# Mutating a minibinder against a SnoaL-like domain-containing protein

The target is a SnoaL-like domain-containing protein from Rhodobacterales.

Target sequence: MDYDAFAIAWEAAWNSHDLDRILGHYAEDVVFRSQKAMRLVGHGELHGKAALCAYWSRALEAQPDLSFIVVDVLHGHGMMVITYRNQRDVLAAETLRFGADGLVVEASACHKP

Starting binder sequence: SEEETKREAFELLDDYFEFVGRAQRRLRRLQAAADRGGDPGAVERARALFDAAAEAYGVLLEKIADGTLTPAEIVRFRRELAYFIRFSQ

Computed backbone of the complex, before any changes:
């Protein structure tokens, strides 16, 4: 898998606001961690694509102007980190760990305080 | 000013169009090289880049035609193009 190609597709999916397209990158049994998820849906650790879908549906509804621009892509072993800025120029990062099928099985969203 | 915003929007559209053309030619070149045993990862990156840039160009064109493009969006599209250019190298 090419991590730079993944990051380009990931950014485009988010900027499309097409939830199915965004979720298509993630495994059915994904574990996703985010402080924003804790604040929005009451859980900072989400298990499974259904829980992630519910959270991101609410996030997109709350932010109809949501827009990401990738800043940098860090390559790891079976994982990557995408650093990006949102529509308010706030720096954030998402860590992504991949399963054998190339889908994200574990991710954490981190935001500049 | 409104006139300055319109000029910036059309310059941005032109820059996107030129980049999409370059991205397409690079993709075709890398596909040909991959057929001769080249790097399939380079093809994957070039395809992702071309698809993303073409999609962004289409959205930009529609917003210009509809008169819905805002100055803040001009800034975001310009920054995204800079990202595409950086990744094309």
């Amino acid at each position: 898998m090419d991590y730079d190609a993944f990051a380009i597709a990931w950014e485009a999916a988010w900027n499309s606001h097409d939830l199915d397209r965004i979720l298509g990158h993630y495994a059915e049994d994904v574990v996703f961690r985010s402080q924003k998820a804790m604040r929005l849906v009451g859980h900072g650790e989400l298990h499974g694509k259904a829980a992630l879908c519910a959270y991101w549906s609410r996030a997109l509804e709350a932010q109809p102007d949501l827009s990401f621009i990738v800043v940098d892509v860090l390559h790891g072993h079976g994982m990557m980190v995408i650093t990006y800025r949102n529509q308010r120029d706030v720096l954030a990062a998402e860590t992504l760990r991949f399963g054998a099928d190339g889908l994200v099985v574990e991710a954490s969203a981190c935001h500049k305080p | 000013s409104e006139e300055e915003t319109k000029r910036e929007a059309f310059e941005l559209l032109d820059d996107y169009f030129e980049f999409v053309g370059r991205a397409q030619r690079r993709l075709r070149r890398l596909q040909a090289a991959a057929d001769r045993g080249g790097d399939p990862g380079a093809v994957e990156r070039a395809r992702a880049l071309f698809d993303a840039a073409a999609e962004a160009y289409g959205v930009l064109l529609e917003k210009i035609a509809d008169g819905t493009l805002t100055p803040a969006e001009i800034v975001r599209f310009r920054r995204e193009l800079a990202y595409f250019i950086r990744f094309s190298q």

All structures and binding outcomes here are computed predictions, and none has been measured in an experiment.

## Trial 1: E80Q

With E80Q, in helix 3, the binder is predicted to bind better than the starting design. The glutamate hydrogen-bonds to target N15 and rests against I69, but it also crowds the like-charged target E11. Glutamine gives up those contacts and hydrogen-bonds to E11 instead. Replacing repulsion with a hydrogen bond, at almost the same side-chain size, probably explains the gain. This design becomes the running best.

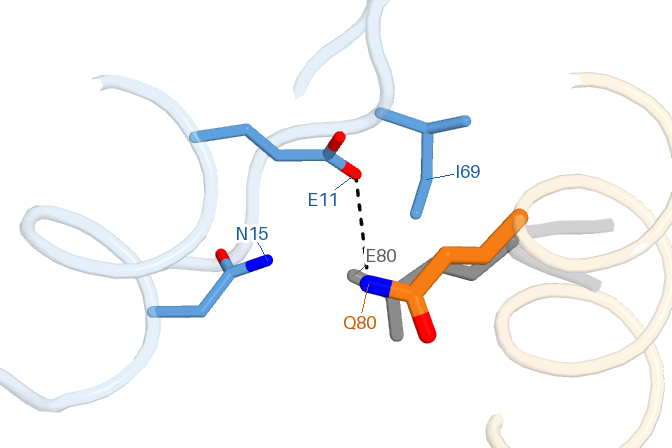
E80Q beside target E11, N15 and I69, with the old side chain in gray, the new one in orange and target residues in blue. Only one of the repeated predictions is pictured each time, with dashes for its possible hydrogen bonds; the text follows the consensus of the predictions, so the two can differ.

## Trial 2: Y83F

Y83F, in helix 3, makes predicted binding much stronger. Both rings lie against target I8 and V70, and phenylalanine also touches E11. Elsewhere, binder R79 gains contact with target I69, while binder R45 loses its salt bridge to target D2. The mutation removes only a hydroxyl, which suggests that a polar group is costly to bury on this largely hydrophobic patch. Y83F joins E80Q in the running best.

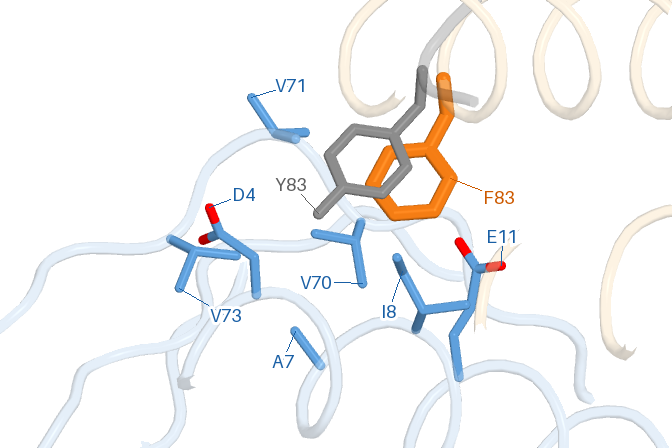
Y83F among target residues including I8, E11 and V70.

## Trial 3: F87V

F87V, near the end of helix 3, leaves predicted binding essentially unchanged. Valine keeps the ring's contacts with target D4 and I8 but no longer reaches V73. A smaller hydrophobic side chain seems sufficient here, though it offers no advantage and is not carried forward.

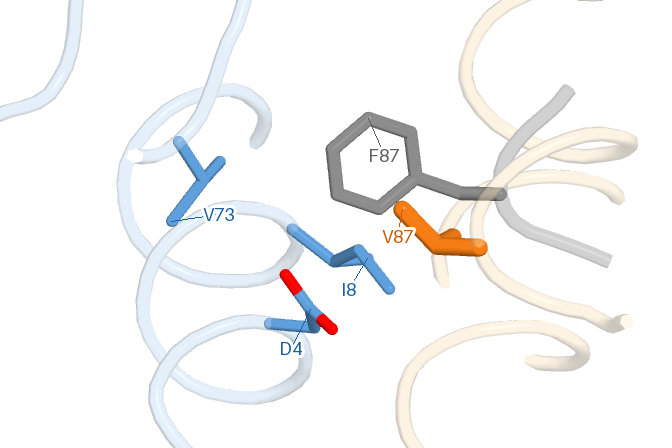
F87V with target D4, I8 and V73.

## Trial 4: R76E

The helix 3 mutation R76E is predicted to bind worse than the running best. Arginine hydrogen-bonds to the backbone of target S67 and N86 and to the S67 side chain, while lying against I69 and Q87. Glutamate only grazes S67 and I69. It is shorter and lacks arginine's hydrogen-bond donors, so it probably cannot tie these parts of the target together. R76 stays.

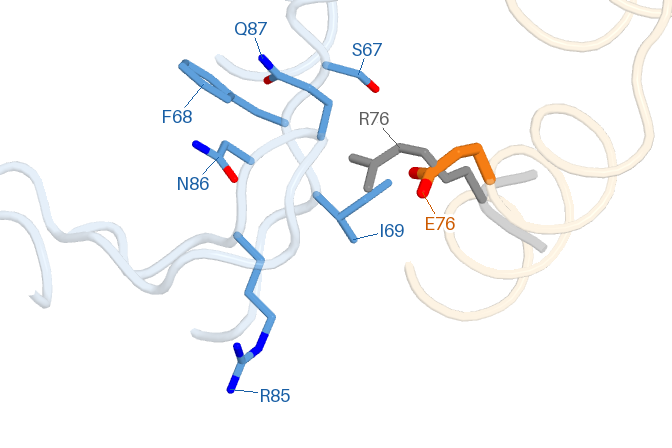
R76E near target S67, I69, N86 and Q87.

## Trial 5: R45E

With R45E, in helix 2, predicted binding is greatly reduced. In the running best, R45 forms a salt bridge with target D4. The mutant cannot be placed reliably on the target, so its contacts are unknown. A likely cause is that the charge reversal turns attraction into repulsion near the acidic target residues D2 and D4. The mutation is dropped.

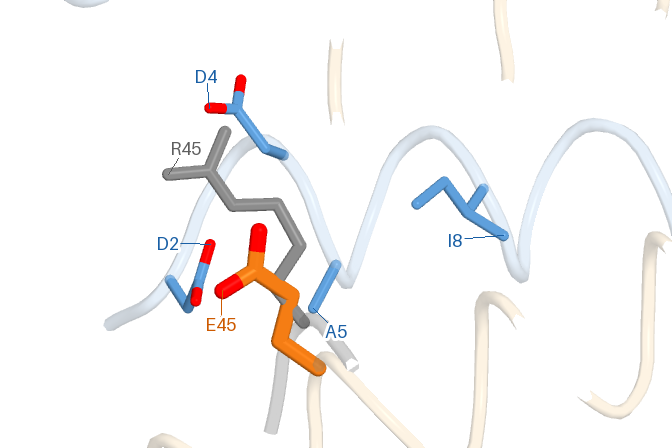
R45E with target D2, D4, A5 and I8.

## Trial 6: R79E

R79E, in helix 3, performs about as well as the running best in silico. The salt bridge to target D89 disappears, while contact with target I69 remains. New hydrogen bonds from binder Q80 to target N15 and from binder R86 to the backbone of target V70 may compensate, or the bridge may simply contribute little. Comparison with R45E suggests that salt bridges differ widely in value. The running best keeps R79.

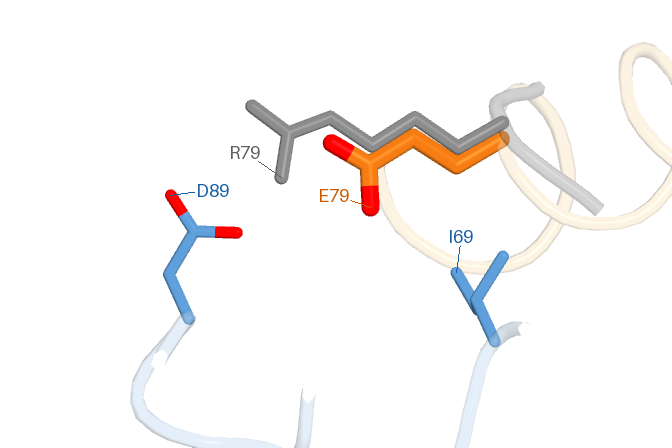
R79E beside target I69 and D89.

## Trial 7: A42E, A54S, R79I and F87V

Together, A42E and A54S in helix 2 and R79I and F87V in helix 3 make predicted binding weaker. Binder positions 42 and 54 have no consistent contact with the target before or after. I79 touches target I69 but cannot pair with D89, and V87 again loses target V73.

Losses tolerated separately may add up, or replacing the alanines may destabilize helix 2. The contacts do not settle the cause, and none of these mutations is kept.

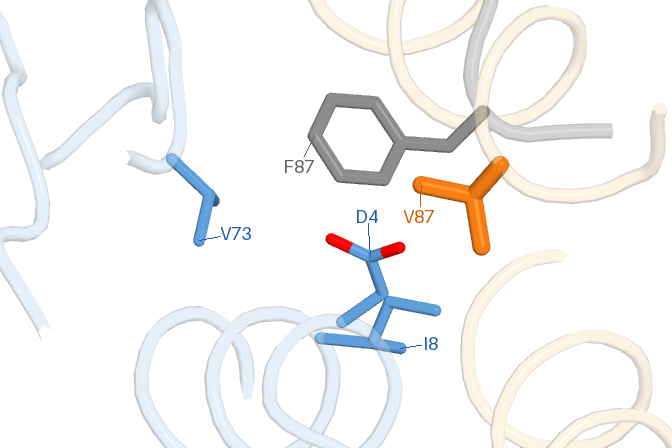
F87V shown against target D4, I8 and V73.

## Trial 8: R45A, L49E, Q80I and F83Y

The combination of R45A, L49E, Q80I and F83Y, spanning helices 2 and 3, is predicted to bind far worse. No dependable bound arrangement emerges, so only the old contacts offer clues. Alanine cannot form R45's salt bridge with target D4, and glutamate puts a charge where L49 meets target I8. Isoleucine cannot supply Q80's hydrogen bond to target E11, and F83Y undoes the mutation of trial 2. Any of these could contribute, and the set is discarded.

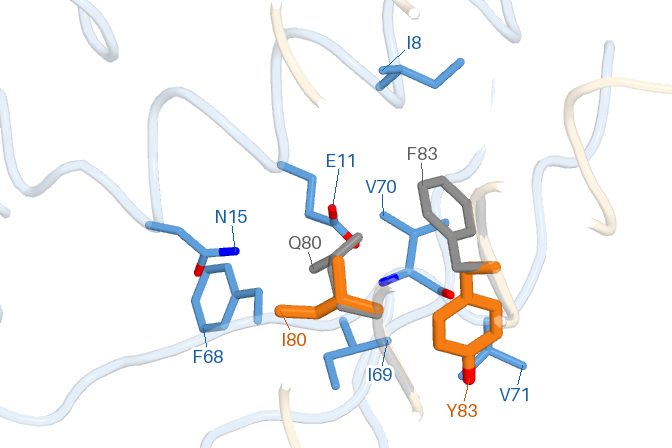
F83Y and Q80I laid onto the earlier design's pose, near target I8, E11, I69 and V70.

## Trial 9: E44A, R45H, E55Y and R76S

A design carrying E44A, R45H and E55Y in helix 2 and R76S in helix 3 underperforms by a wide margin in silico. Its position on the target is uncertain. In the running best, E44 sits against target D2 and A5, R45 and E55 pair with target D4 and R21 respectively, and R76 links target S67 and N86. Removing these charged side chains together plausibly loosens both helices' hold, though the blame cannot be divided among them. The running best stands.

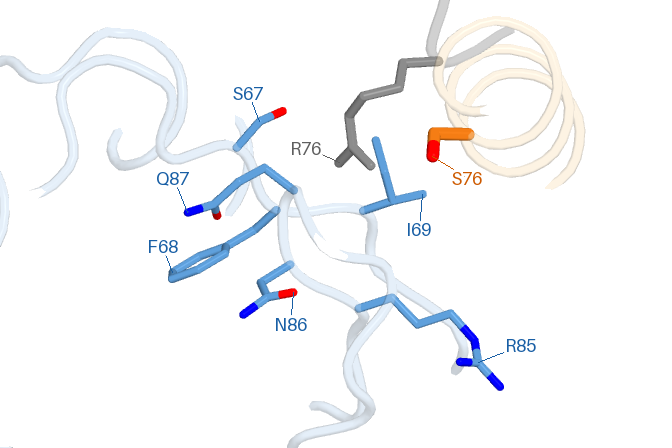
R76S near target S67, I69, N86 and Q87.

## Trial 10: R45K, L49F, R76A and R86E

With R45K, L49F, R76A and R86E, predicted binding is much weaker. The modelled complex is too uncertain to read new contacts from. Lysine preserves the charge that pairs with target D4, but phenylalanine adds bulk beside target I8. The set also removes the arginines that hydrogen-bond to the target backbone: R76 at S67 and N86, and R86 at V71. A positive charge at binder position 45 is evidently not enough by itself, and nothing is carried forward.

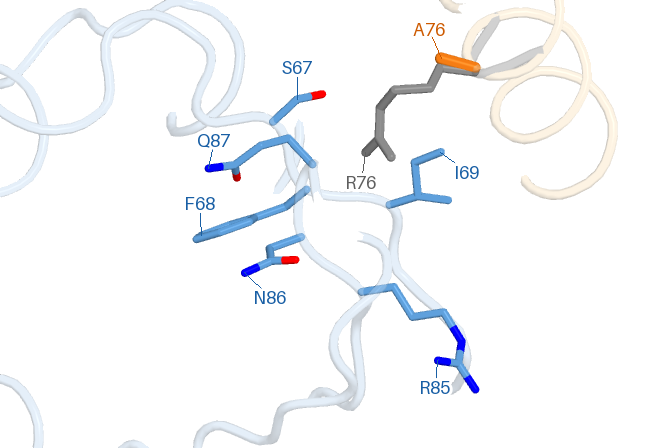
R76A laid onto the earlier design's pose, with target S67, I69, N86 and Q87.

## Trial 11: E44A, R76L, F83Y and F87R

When E44A, R76L, F83Y and F87R are combined, the modelled interface deteriorates sharply. A44 only brushes target D2 and A5, and L76 finds no lasting partner. Y83 leaves target I8, E11 and V70 for I69, while R87 trades target D4, I8 and V73 for a faint contact with V70. Binder R86 also loses its hydrogen bond to target V71. The pattern suggests that helix 3 slips off the hydrophobic patch, although no single mutation can be held responsible. The set is rejected.

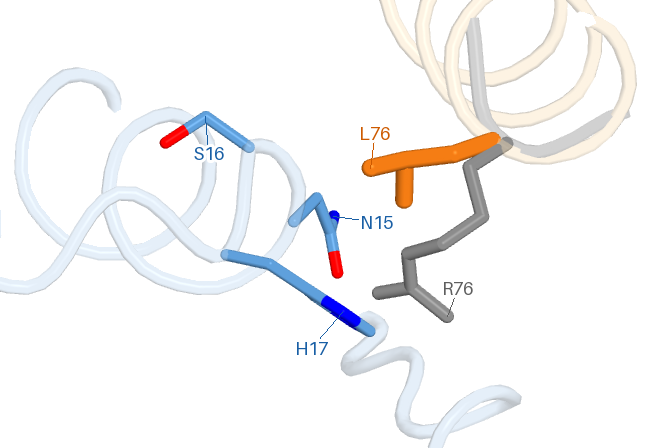
R76L with the old binder laid onto the new pose, near target N15, S16 and H17.

## Trial 12: R76Y

R76Y reduces predicted binding. Tyrosine lies against target S67 and I69 and hydrogen-bonds to N15, but arginine's hydrogen bonds to target S67 and N86 are gone. Filling the space and finding another polar partner apparently does not make up for them. Arginine is retained.

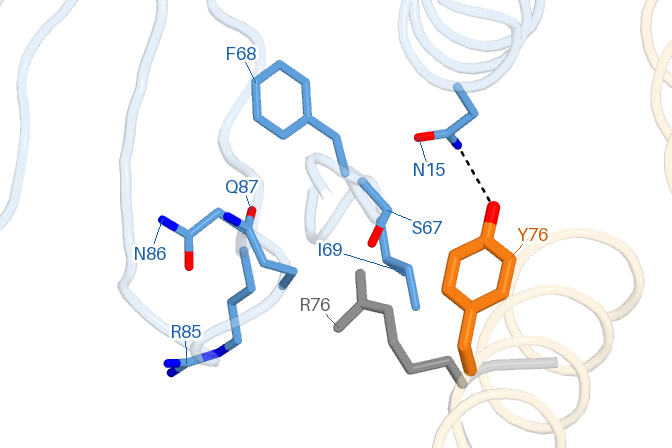
R76Y among target N15, S67, I69 and N86.

## Trial 13: R76N

The R76N variant underperforms the running best in silico. Asparagine keeps only a marginal contact with target I69. Its amide can donate hydrogen bonds, but it is uncharged and probably too short to reach the target backbone at S67 and N86. The mutation is set aside.

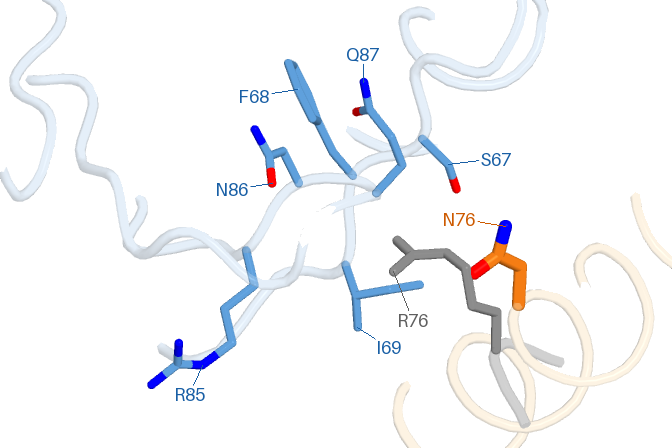
R76N beside target S67, I69, N86 and Q87.

## Trial 14: A48L, L49M, R76V and F87N

Introducing A48L, L49M, R76V and F87N greatly reduces predicted binding. The prediction yields no trustworthy placement of the binder. The helix 2 mutations reshape the surface facing target A5 and I8, valine cannot make R76's hydrogen bonds, and asparagine puts a polar group where F87 covers target I8 and V73. Other trials make the loss of R76 a likely contributor, but this one isolates nothing. All four mutations are dropped.

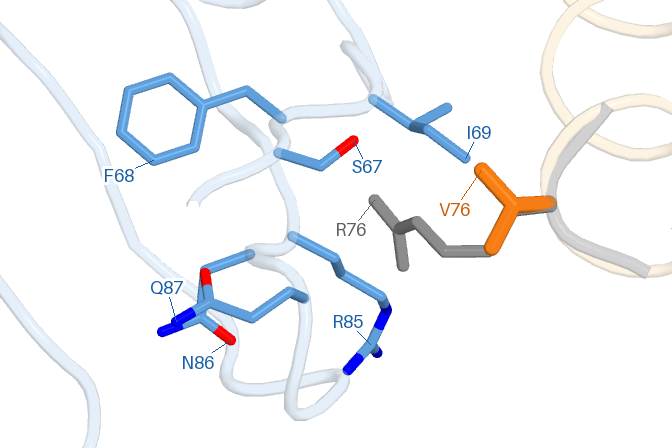
R76V laid onto the earlier design's pose, near target S67, I69, N86 and Q87.

## Trial 15: R76A

On its own, R76A is predicted to bind worse. Alanine makes no sustained contact with the target. Because it introduces neither bulk nor an opposite charge, the result suggests that substitutions here suffer mainly from losing arginine's own interactions. The decline is smaller than in trial 10, so the other mutations there probably add to the damage. R76 remains.

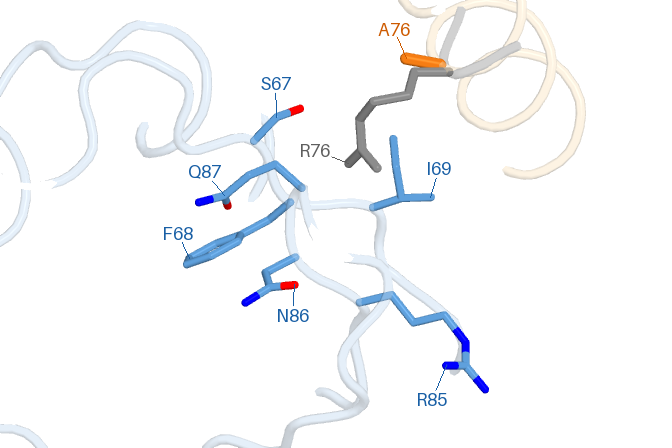
R76A with target S67, I69, N86 and Q87.

## Trial 16: G41H, A48I, F84Y and R86M

With G41H and A48I in helix 2 and F84Y and R86M in helix 3, predicted binding is greatly improved. I48 keeps alanine's contacts with target A5 and I8 and extends to A9. Where F84 only skims target E11, Y84 hydrogen-bonds to it and settles against both E11 and I8. Neither H41 nor M86 engages the target consistently, so R86's hydrogen bond to target V71 is lost. Binder L49 also leaves target I8, and binder R45 switches from target D4 to D2.

Fuller coverage of the target helix by I48 and Y84 is a plausible explanation, but no mutation here is tested alone. All four enter the running best.

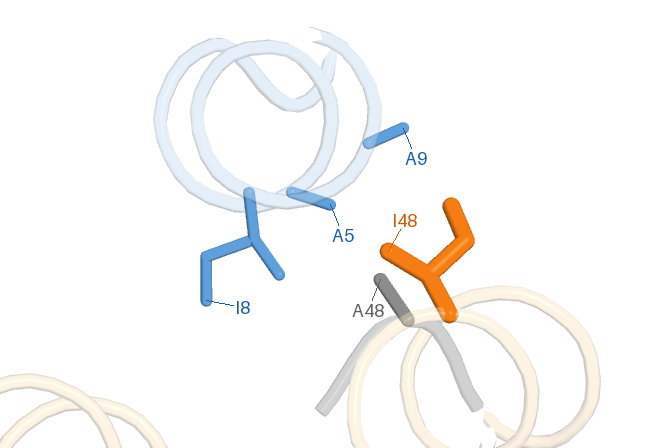
A48I against target A5, I8 and A9.

## Trial 17: R76Y

Made in the new running best, R76Y leaves predicted binding far weaker. Arginine here still hydrogen-bonds to the backbone of target S67 and N86, and also forms a salt bridge with D89. Tyrosine hydrogen-bonds to target N15, S67 and the F68 backbone, but loses N86 and D89. Binder Q80 also lets go of target E11 and I69. Losing the salt bridge and the Q80 contacts may explain why the penalty exceeds that of trial 12. The mutation is not kept.

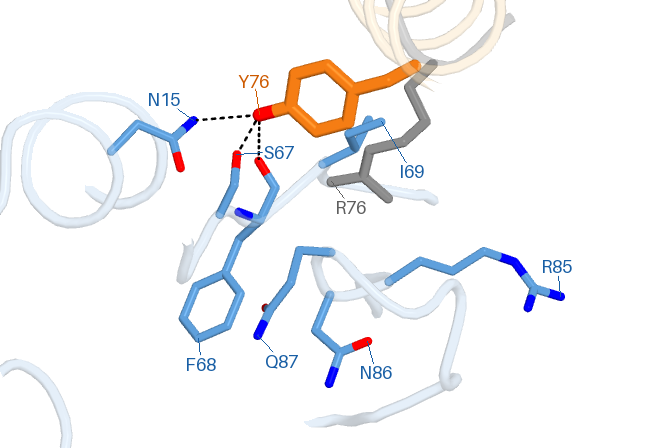
R76Y among target N15, S67, F68, I69 and N86.

## Trial 18: F87S

With F87S, the modelled interface deteriorates. Phenylalanine in the running best covers target D4, A5 and I8, whereas serine scarcely reaches I8. Binder Y84 also loses target I8, although binder L49 regains it. Since valine is tolerated in the earlier design of trial 3, the position seems to need some hydrophobic bulk, though not necessarily a ring. F87 stays.

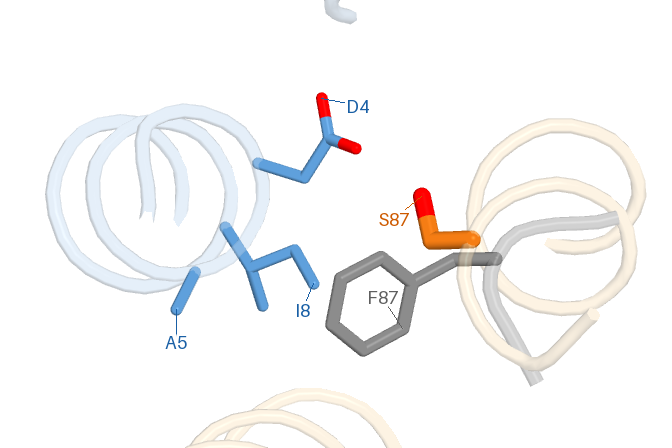
F87S with target D4, A5 and I8.

## The final design

The overall best is the design from trial 16, which carries G41H, A48I, E80Q, Y83F, F84Y and R86M. It is predicted to bind far better than the starting design, and its interface is modelled with confidence.

Final binder sequence: SEEETKREAFELLDDYFEFVGRAQRRLRRLQAAADRGGDPHAVERARILFDAAAEAYGVLLEKIADGTLTPAEIVRFRRQLAFYIMFSQ

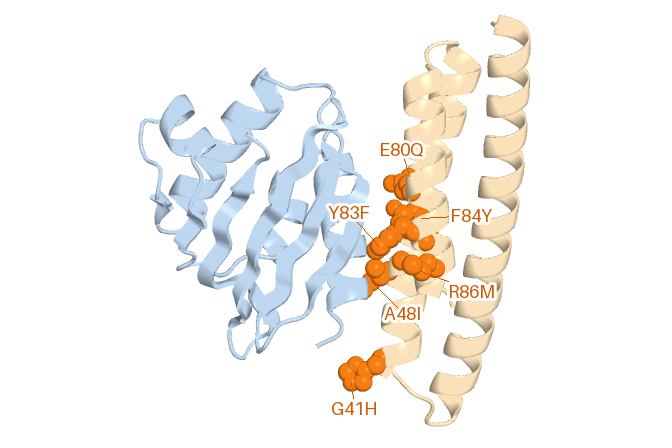
The whole final complex, with the target in pale blue, the binder in pale orange and side chains that differ from the start as orange spheres.

## What this target wants from a binder

The predictions favor hydrophobic cover around target I8, extending to A5, A9 and V70. The binder supplies it with phenylalanine at 83, a nonpolar side chain at 87, and I48 and Y84, though support for that last pair comes only from a combined trial. Beside target E11, the predictions favor neutral hydrogen-bond donors, namely binder Q80 and possibly Y84.

Around this patch, they favor arginine at binder position 76, which reaches the backbone of target S67 and N86 and outperforms every replacement tried in silico. They also favor keeping binder R45 facing target D2 and D4. Binder E55 pairs with target R21 but is never tested alone, while binder positions 79 and 86 appear more forgiving.

The choices to avoid, by these predictions, are a negative charge at binder position 45 or 80, a tyrosine hydroxyl at 83, a small polar residue at 87 and the loss of R76, even to a side chain that makes new hydrogen bonds.